# A nanobody on the strands of a silkworm salivary peptide

The surface covered in this case belongs to the salivary secreted peptide of Bombyx mori. It is built mostly of β-strands, whose side chains form an aromatic patch with arginines at its margins. The binder is a nanobody (VHH), and both chains are numbered sequentially rather than by an antibody scheme. All structures and changes in binding described here are predicted, not measured.

Target sequence: MKLILFVLAVTAVVSANEEANVKSSRRSELNLGFISFQDRLLLRRYVTRTSSSTSWSYFFWHQEPFGTRITAIRARESGISQSPTVRVFSGGVGFNTVNIEFRNAPGRGYRYQLEIWGR

Starting nanobody: QVQLQESGGGLVQAGGSLRLSCAASGTISSFYQMGWYRQAPGKERELVAGIVRSGGTFYADSVKSRFTISRDNAKNTVYLQMNSLKPEDTAVYYCAARDEEDDPDLYWGQGTQVTVSS

A model of the two together, with the target as the first chain:
């Protein structure tokens, strides 16, 4: 069961990864790639925005040295949801860099815990 | 206390090139991140290209390989070289800058119109 699902998930993840890294859809949370036994946490931080009447995009950039590959990205809203959106703008899983777009809903803010994993 | 002044916009035929410049002045001499956004009529403002203090660059898929962002730190100026322009690139282009890595807010320029005909 796990092996069959993992093989299908790997194939789907490779295709979805390429599509998600290029054509990321907007959503309230980000759950990309897989965290394997050999991966390490590259970054954990909060990304926050106080409420604003105007919806604006914040582009968060993260870089690792060449040779390090991002394997998973998690962005989870903490506290009461304010219906923000988050997506990978460029790079991401399979790359050593990522640019992540965070966008508040009009009249609201957000508080995300962002984790980036890799090896 | 911080001003961003764009220049280089104008009217150009499809397939042509333009070079935008954005000079920053005021109390901040080194920005963590500078970049270009654009807004076409009836559309939301979107990131076109950005450059971070360490020299890393990133681009929207729609402009990748055609546009090049660069920065002259001595002049506190960022450039956008726009090649192989298409009518779809028609928009007001805004320079934006972020003072510190974790600052969620941007300083904005007033914008410069780019119009790509035919």
């Amino acid at each position: 069961m796990k092996l069959i699902l993992f093989v299908l998930a790997v194939t789907a993840v490779v295709s979805a990864n390429e599509e998600a890294n290029v054509k990321s859809s907007r959503r309230s949370e980000l759950n990309l790639g897989f965290i394997s036994f050999q991966d390490r946490l590259l970054l954990r931080r909060y990304v926050t925005r106080t409420s604003s009447s105007t919806s604006w995009s914040y582009f968060f950039w993260h870089q690792e040295p060449f040779g390090t590959r991002i394997t998973a990205i998690r962005a989870r809203e903490s506290g009461i949801s304010q219906s923000p959106t988050v997506r990978v703008f460029s790079g991401g899983v399979g790359f050593n860099t990522v640019n992540i777009e965070f966008r508040n809903a009009p009249g609201r803010g957000y508080r995300y815990q962002l984790e980036i994993w890799g090896r | 206390q911080v001003q961003l002044q764009e220049s280089g916009g104008g009217l150009v035929q499809a397939g042509g090139s333009l070079r935008l410049s954005c000079a920053a002045s005021g109390t901040i001499s080194s920005f963590y991140q500078m970049g270009w956004y654009r807004q076409a009529p009836g559309k939301e403002r979107e990131l076109v290209a950005g450059i971070v203090r360490s020299g890393g660059t990133f681009y929207a898929d729609s402009v990748k390989s055609r546009f090049t962002i660069s920065r002259d730190n001595a002049k506190n100026t960022v450039y956008l070289q726009m090649n192989s322009l298409k009518p779809e690139d028609t928009a007001v282009y805004y320079c934006a800058a972020r003072d510190e890595e974790d600052d969620p807010d941007l300083y904005w320029g007033q914008g410069t119109q780019v119009t790509v005909s035919s």

At the outset, the binder's framework residues Y37, L47 and A60 rest on target F59 and F89, while V52 and F58 of CDR2 lie against target W61. Binder E44, E101 and D105 form salt bridges with target R103, R45 and R49, respectively. Each round edits the template, meaning the best design so far, and is judged against it.

## 1. Y32D, Q33R and V52L

With Y32D, Q33R and V52L introduced, the predicted affinity for the target falls. In the template, Y32 and Q33 of CDR1 graze target W61, and V52 packs against it. The variant has no reliable pose, so its contacts are unknown. Two new charges and a longer side chain may sit poorly around a tryptophan ring, but their effects cannot be separated.

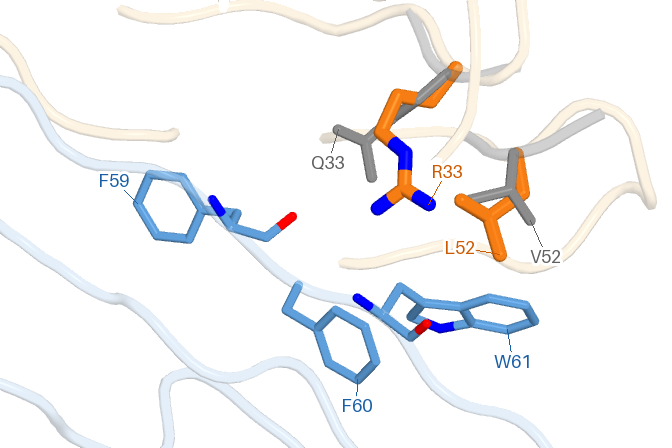
Q33R and V52L overlaid on the template's pose near target F59, F60 and W61, with old side chains gray, new ones orange and target residues blue. These views use one predicted model apiece and draw its polar contacts as dashes; some don't hold up in repeat predictions, and the text doesn't count them.

## 2. G56R and P104F

The mutant carrying G56R and P104F shows diminished binding in the prediction. G56 of CDR2 lies lightly against target W61, and P104 of CDR3 brushes target T48, R49 and Y58. Both edits add bulk and change the backbone shapes a loop can adopt. Either might explain why the variant cannot be placed with confidence.

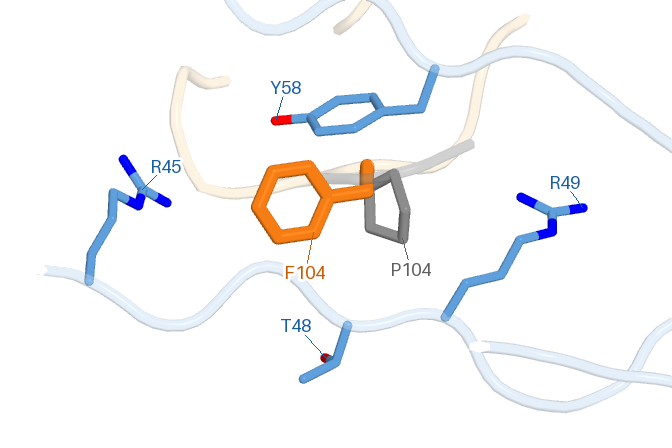
P104F overlaid on the template's pose beside target R45, T48, R49 and Y58.

## 3. Y59W and D102E

Together, Y59W and D102E weaken the computed affinity. Binder Y59, in CDR2, only skims target F89, while D102, in CDR3, skims target R45 and Y58. The edits preserve aromatic character and negative charge, yet no dependable pose emerges. These slight contacts do not explain the loss.

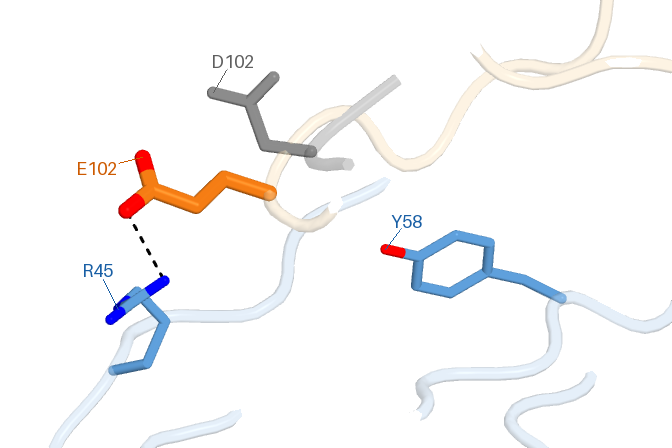
D102E with target R45 and Y58.

## 4. Q33M

The binder with Q33M is predicted to outbind the template. The CDR1 glutamine lightly touches target F59 and W61, and the methionine keeps only the light touch on F59. Elsewhere, binder D102 gains a salt bridge with target R45, while binder D105 loses its bridge with target R49.

The direct contacts do not account for the gain. One inference is that a flexible, nonpolar side chain suits these aromatic surroundings better than an amide, which needs hydrogen-bond partners when shielded from water. Q33M is carried forward.

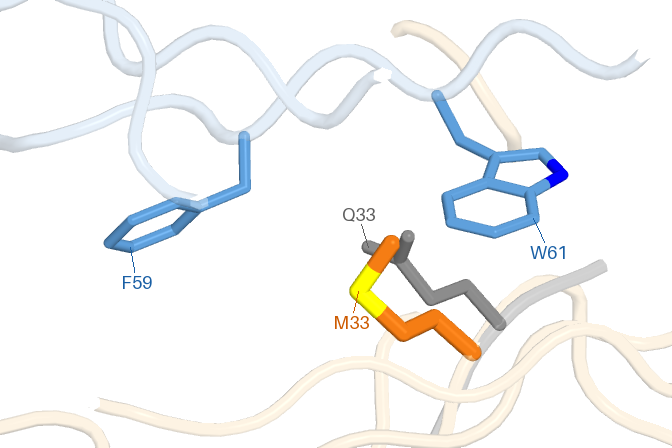
Q33M with target F59 and W61.

## 5. S54L, Y59V and P104L

The effect of S54L, Y59V and P104L on modelled binding is strongly detrimental. In this template, S54 of CDR2 grazes target W61 and Q63, binder Y59 grazes target F89 and S90, and P104 packs against target R49. The edits remove a hydroxyl, an aromatic ring and a backbone restraint at once. Without a trustworthy pose, the loss cannot be assigned to any one of them.

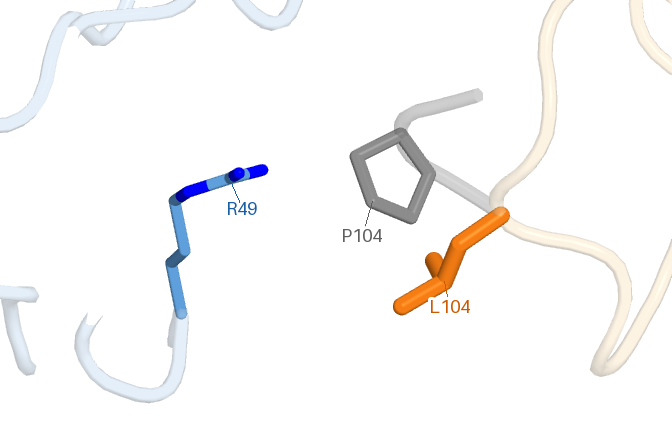
P104L overlaid on the template's pose beside target R49.

## 6. T57L and F58Y

With T57L and F58Y introduced, the predicted affinity drops sharply. In CDR2, T57 has only marginal contact with target W61, whereas its neighbor F58 packs against target W61, F89 and N99. Tyrosine adds a hydroxyl to that well-surrounded ring, and leucine replaces a small polar residue with a larger nonpolar one. Crowding is a possible cause, though the variant's placement is too uncertain to show it.

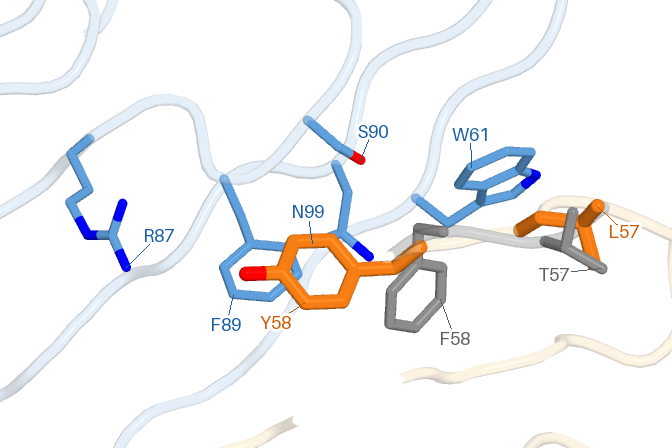
F58Y and T57L overlaid on the template's pose near target W61, R87, F89, S90 and N99.

## 7. F58G

For the F58G mutant, computed binding is greatly diminished. Glycine removes the ring that lies against target W61, F89 and N99 and makes the backbone more flexible. No reliable pose remains. The likely reading is that, in this template, nothing makes up for the lost packing.

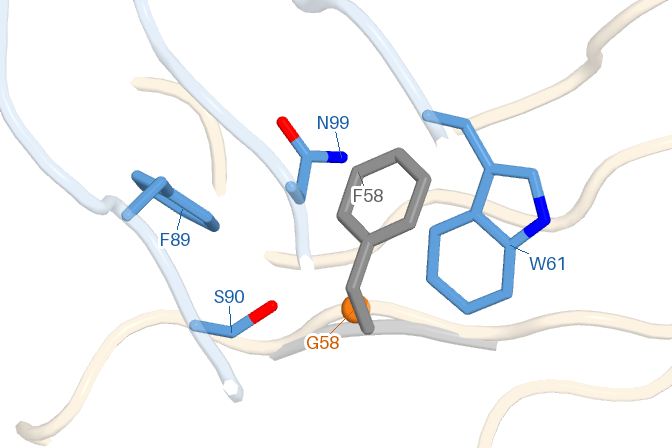
F58G overlaid on the template's pose near target W61, F89, S90 and N99.

## 8. S54L

On its own, S54L greatly weakens the predicted affinity. The serine sits at the fringe of target W61 and Q63, and the leucine variant yields no convincing pose. With the rest of CDR2 unchanged, the loop may be unable to present a larger, nonpolar side chain to this part of the target.

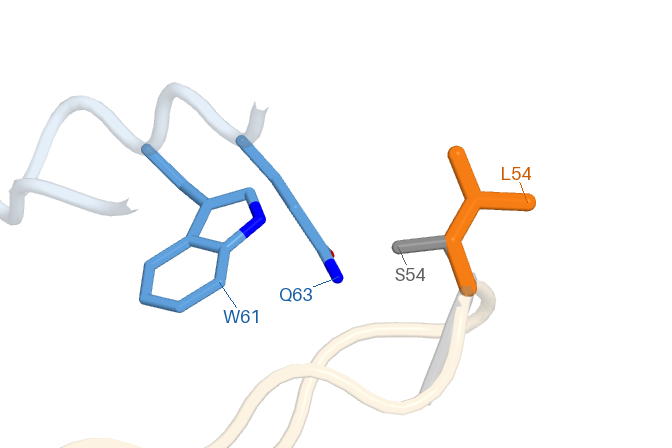
S54L overlaid on the template's pose beside target W61 and Q63.

## 9. E100D

The binder with E100D is predicted to underperform the template by a wide margin. Neither acid makes a lasting target contact from this CDR3 position, and the one new interaction is packing of binder P104 against target Y58. The contacts leave the loss unexplained. Shortening the side chain by one methylene may disturb the loop's own shape.

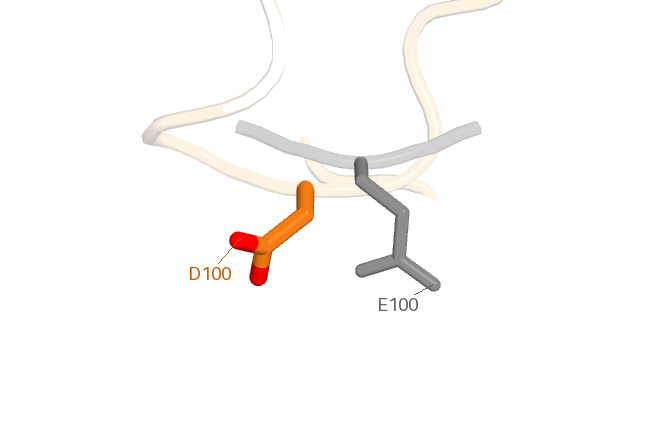
E100D, with no target residue close enough to be drawn.

## 10. F31L

The effect of F31L on computed binding is severely detrimental. This CDR1 phenylalanine has no persistent contact with the target, yet replacing it with leucine leaves the pose uncertain. No lost target contact explains this. The ring may instead support the binder's loops from within.

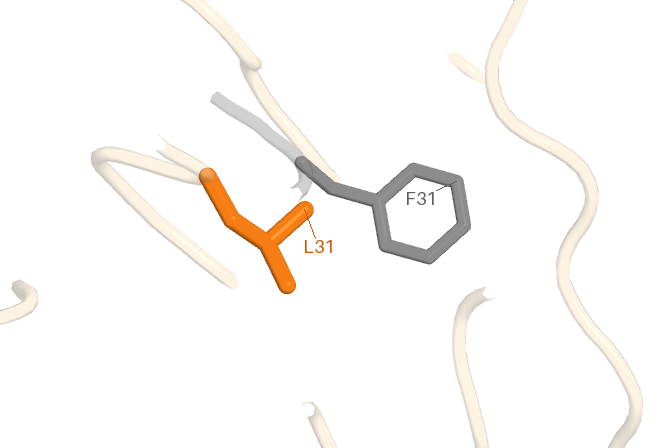
F31L, with no target residue near enough to be shown.

## 11. S54L and P104L

With S54L and P104L introduced, the predicted affinity falls steeply. The serine's light contacts with target W61 and Q63 and the proline's packing against target R49 give way to a complex that cannot be modelled reliably. S54L alone is already very costly in this template, so the round shows only that P104L does not rescue it.

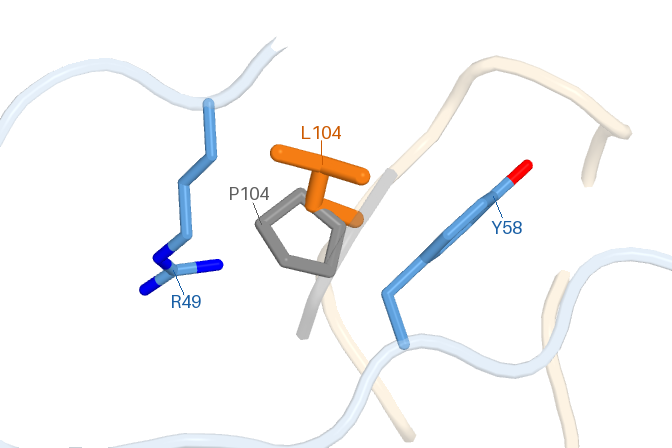
P104L overlaid on the template's pose beside target R49 and Y58.

## 12. V52L and T57V

The mutant with V52L and T57V has much diminished binding in the model. Both CDR2 positions face target W61, V52 closely and T57 loosely, and the variant has no dependable pose. V52L also appears in round 1, which suggests that compact valine fits the tryptophan better. It is never tested alone, however, and here the loss of the threonine hydroxyl may also matter.

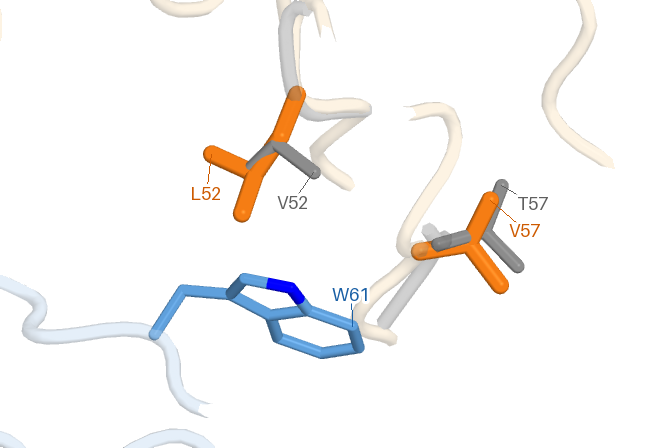
V52L and T57V overlaid on the template's pose beside target W61.

## 13. S54L and F58G

Combined, S54L and F58G greatly improve the predicted affinity. Where the serine only grazes target Q63, L54 packs against it and forms a backbone hydrogen bond with it. Binder G58 gives up the ring's packing, keeping just light contact with target W61 and S90. Binder Y32 now packs against target W61 and hydrogen-bonds to the backbone of target W61 and Q63, while binder E101 loses its backbone hydrogen bond to target Y58.

Each edit alone causes a large predicted loss in the same template, so the gain belongs to the pair. Plausibly, removing the ring lets the loops settle differently against the target strand, and the leucine stabilizes an arrangement that is otherwise out of reach. Both edits are carried forward.

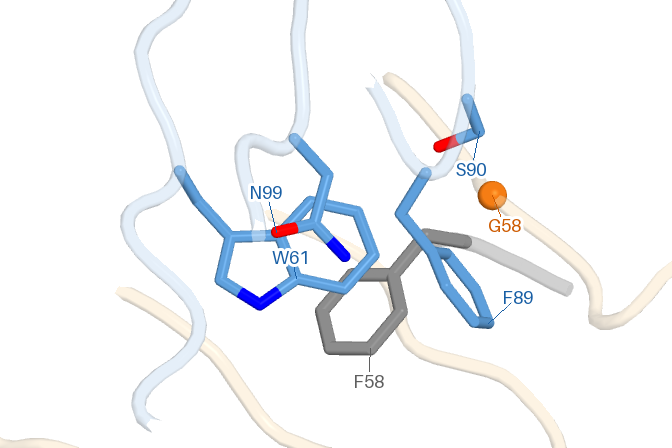
F58G with target W61, F89, S90 and N99.

## 14. Y59V and P104L

The binder with Y59V and P104L is predicted to fall far short of the new template. Binder Y59 brushes target F89 and S90, P104 now brushes target Y58, and the variant cannot be positioned with confidence. Every variant that replaces binder Y59 has lost ground, hinting that the tyrosine helps support CDR2, although it always changes alongside another residue.

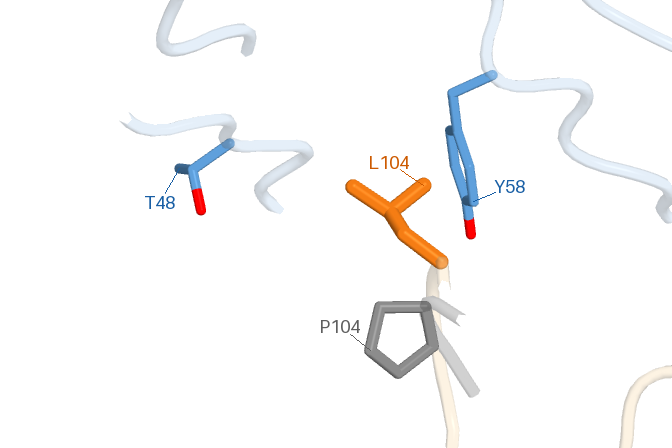
P104L overlaid on the template's pose beside target T48 and Y58.

## 15. R53H, D99E and P104L

The effect of R53H, D99E and P104L on modelled binding is favorable. In CDR2, H53 touches target Q63 as lightly as the arginine does, and in CDR3, position 99 still has no stable target contact. L104 packs against target Y58, which the proline merely brushes. Binder L47 also gains packing against target W61, while binder G56 and D103 gain backbone hydrogen bonds to target Q63 and Y58, respectively.

Leucine offers the tyrosine ring a nonpolar partner and may free CDR3 to approach the strand. Yet P104L also occurs in three losing variants, so its value may depend on its companions, and no single edit can take the credit. All three are carried forward.

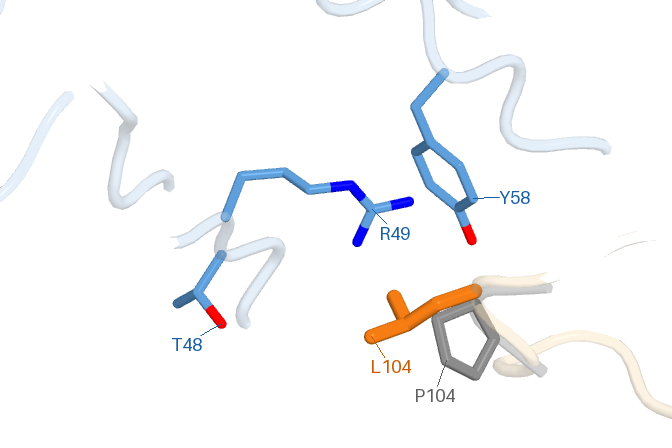
P104L with target T48, R49 and Y58.

## 16. L54P

With L54P introduced, the predicted affinity drops heavily. The template's leucine both packs against target Q63 and makes a backbone hydrogen bond with it, whereas the proline variant has no reliable pose. Proline has less reach, lacks a backbone NH and restricts the chain, any of which could undo this CDR2 contact.

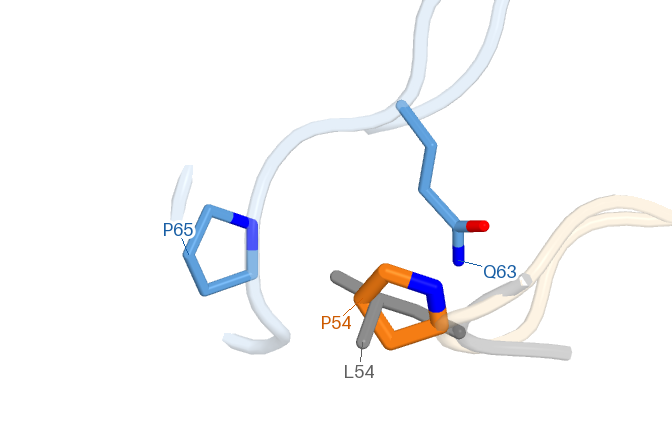
L54P overlaid on the template's pose beside target Q63 and P65.

## What this target favors

The best design overall is that of round 15, carrying Q33M, R53H, S54L, F58G, D99E and P104L. It is predicted to bind far better than the starting nanobody, and its interface is modelled with confidence.

Final nanobody: QVQLQESGGGLVQAGGSLRLSCAASGTISSFYMMGWYRQAPGKERELVAGIVHLGGTGYADSVKSRFTISRDNAKNTVYLQMNSLKPEDTAVYYCAAREEEDDLDLYWGQGTQVTVSS

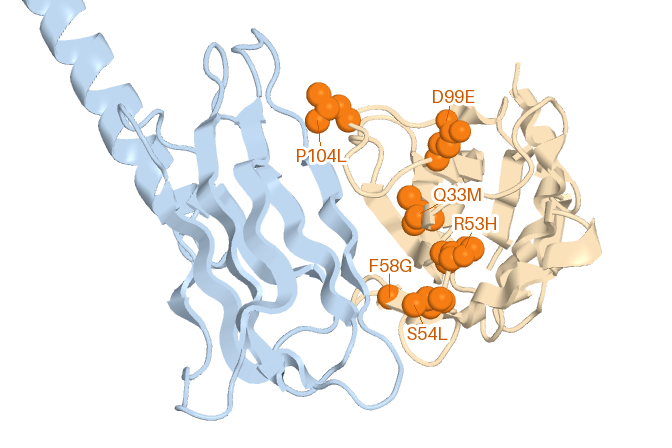
The whole final complex, with the target pale blue, the binder pale orange and side chains that differ from the start as orange spheres.

The predictions favor nonpolar and aromatic cover for the target's exposed rings. Binder Y32, M33, L47 and V52 surround target W61, Y37 and L47 cover target F59, and L47 and A60 meet target F89. Binder L104 packs against target Y58.

Hydrogen bonds run along the same stretch. Binder Y32 and R98 bond to the backbone of target W61 and F59, respectively, and E101 bonds to target H62 while resting on target F60. Backbone hydrogen bonds link binder L54 and G56 to target Q63, and D103 to target Y58. At the margins, acidic E44 and D102 pair with target R103 and R45.

In the binder, the predictions favor leucine at 54 together with glycine at 58, and disfavor either edit alone or proline at 54. They also argue against F31L and E100D, although neither position steadily contacts the target. More tentatively, since the evidence comes from combined edits, they discourage new charges near target W61 and replacement of binder V52, T57 or Y59.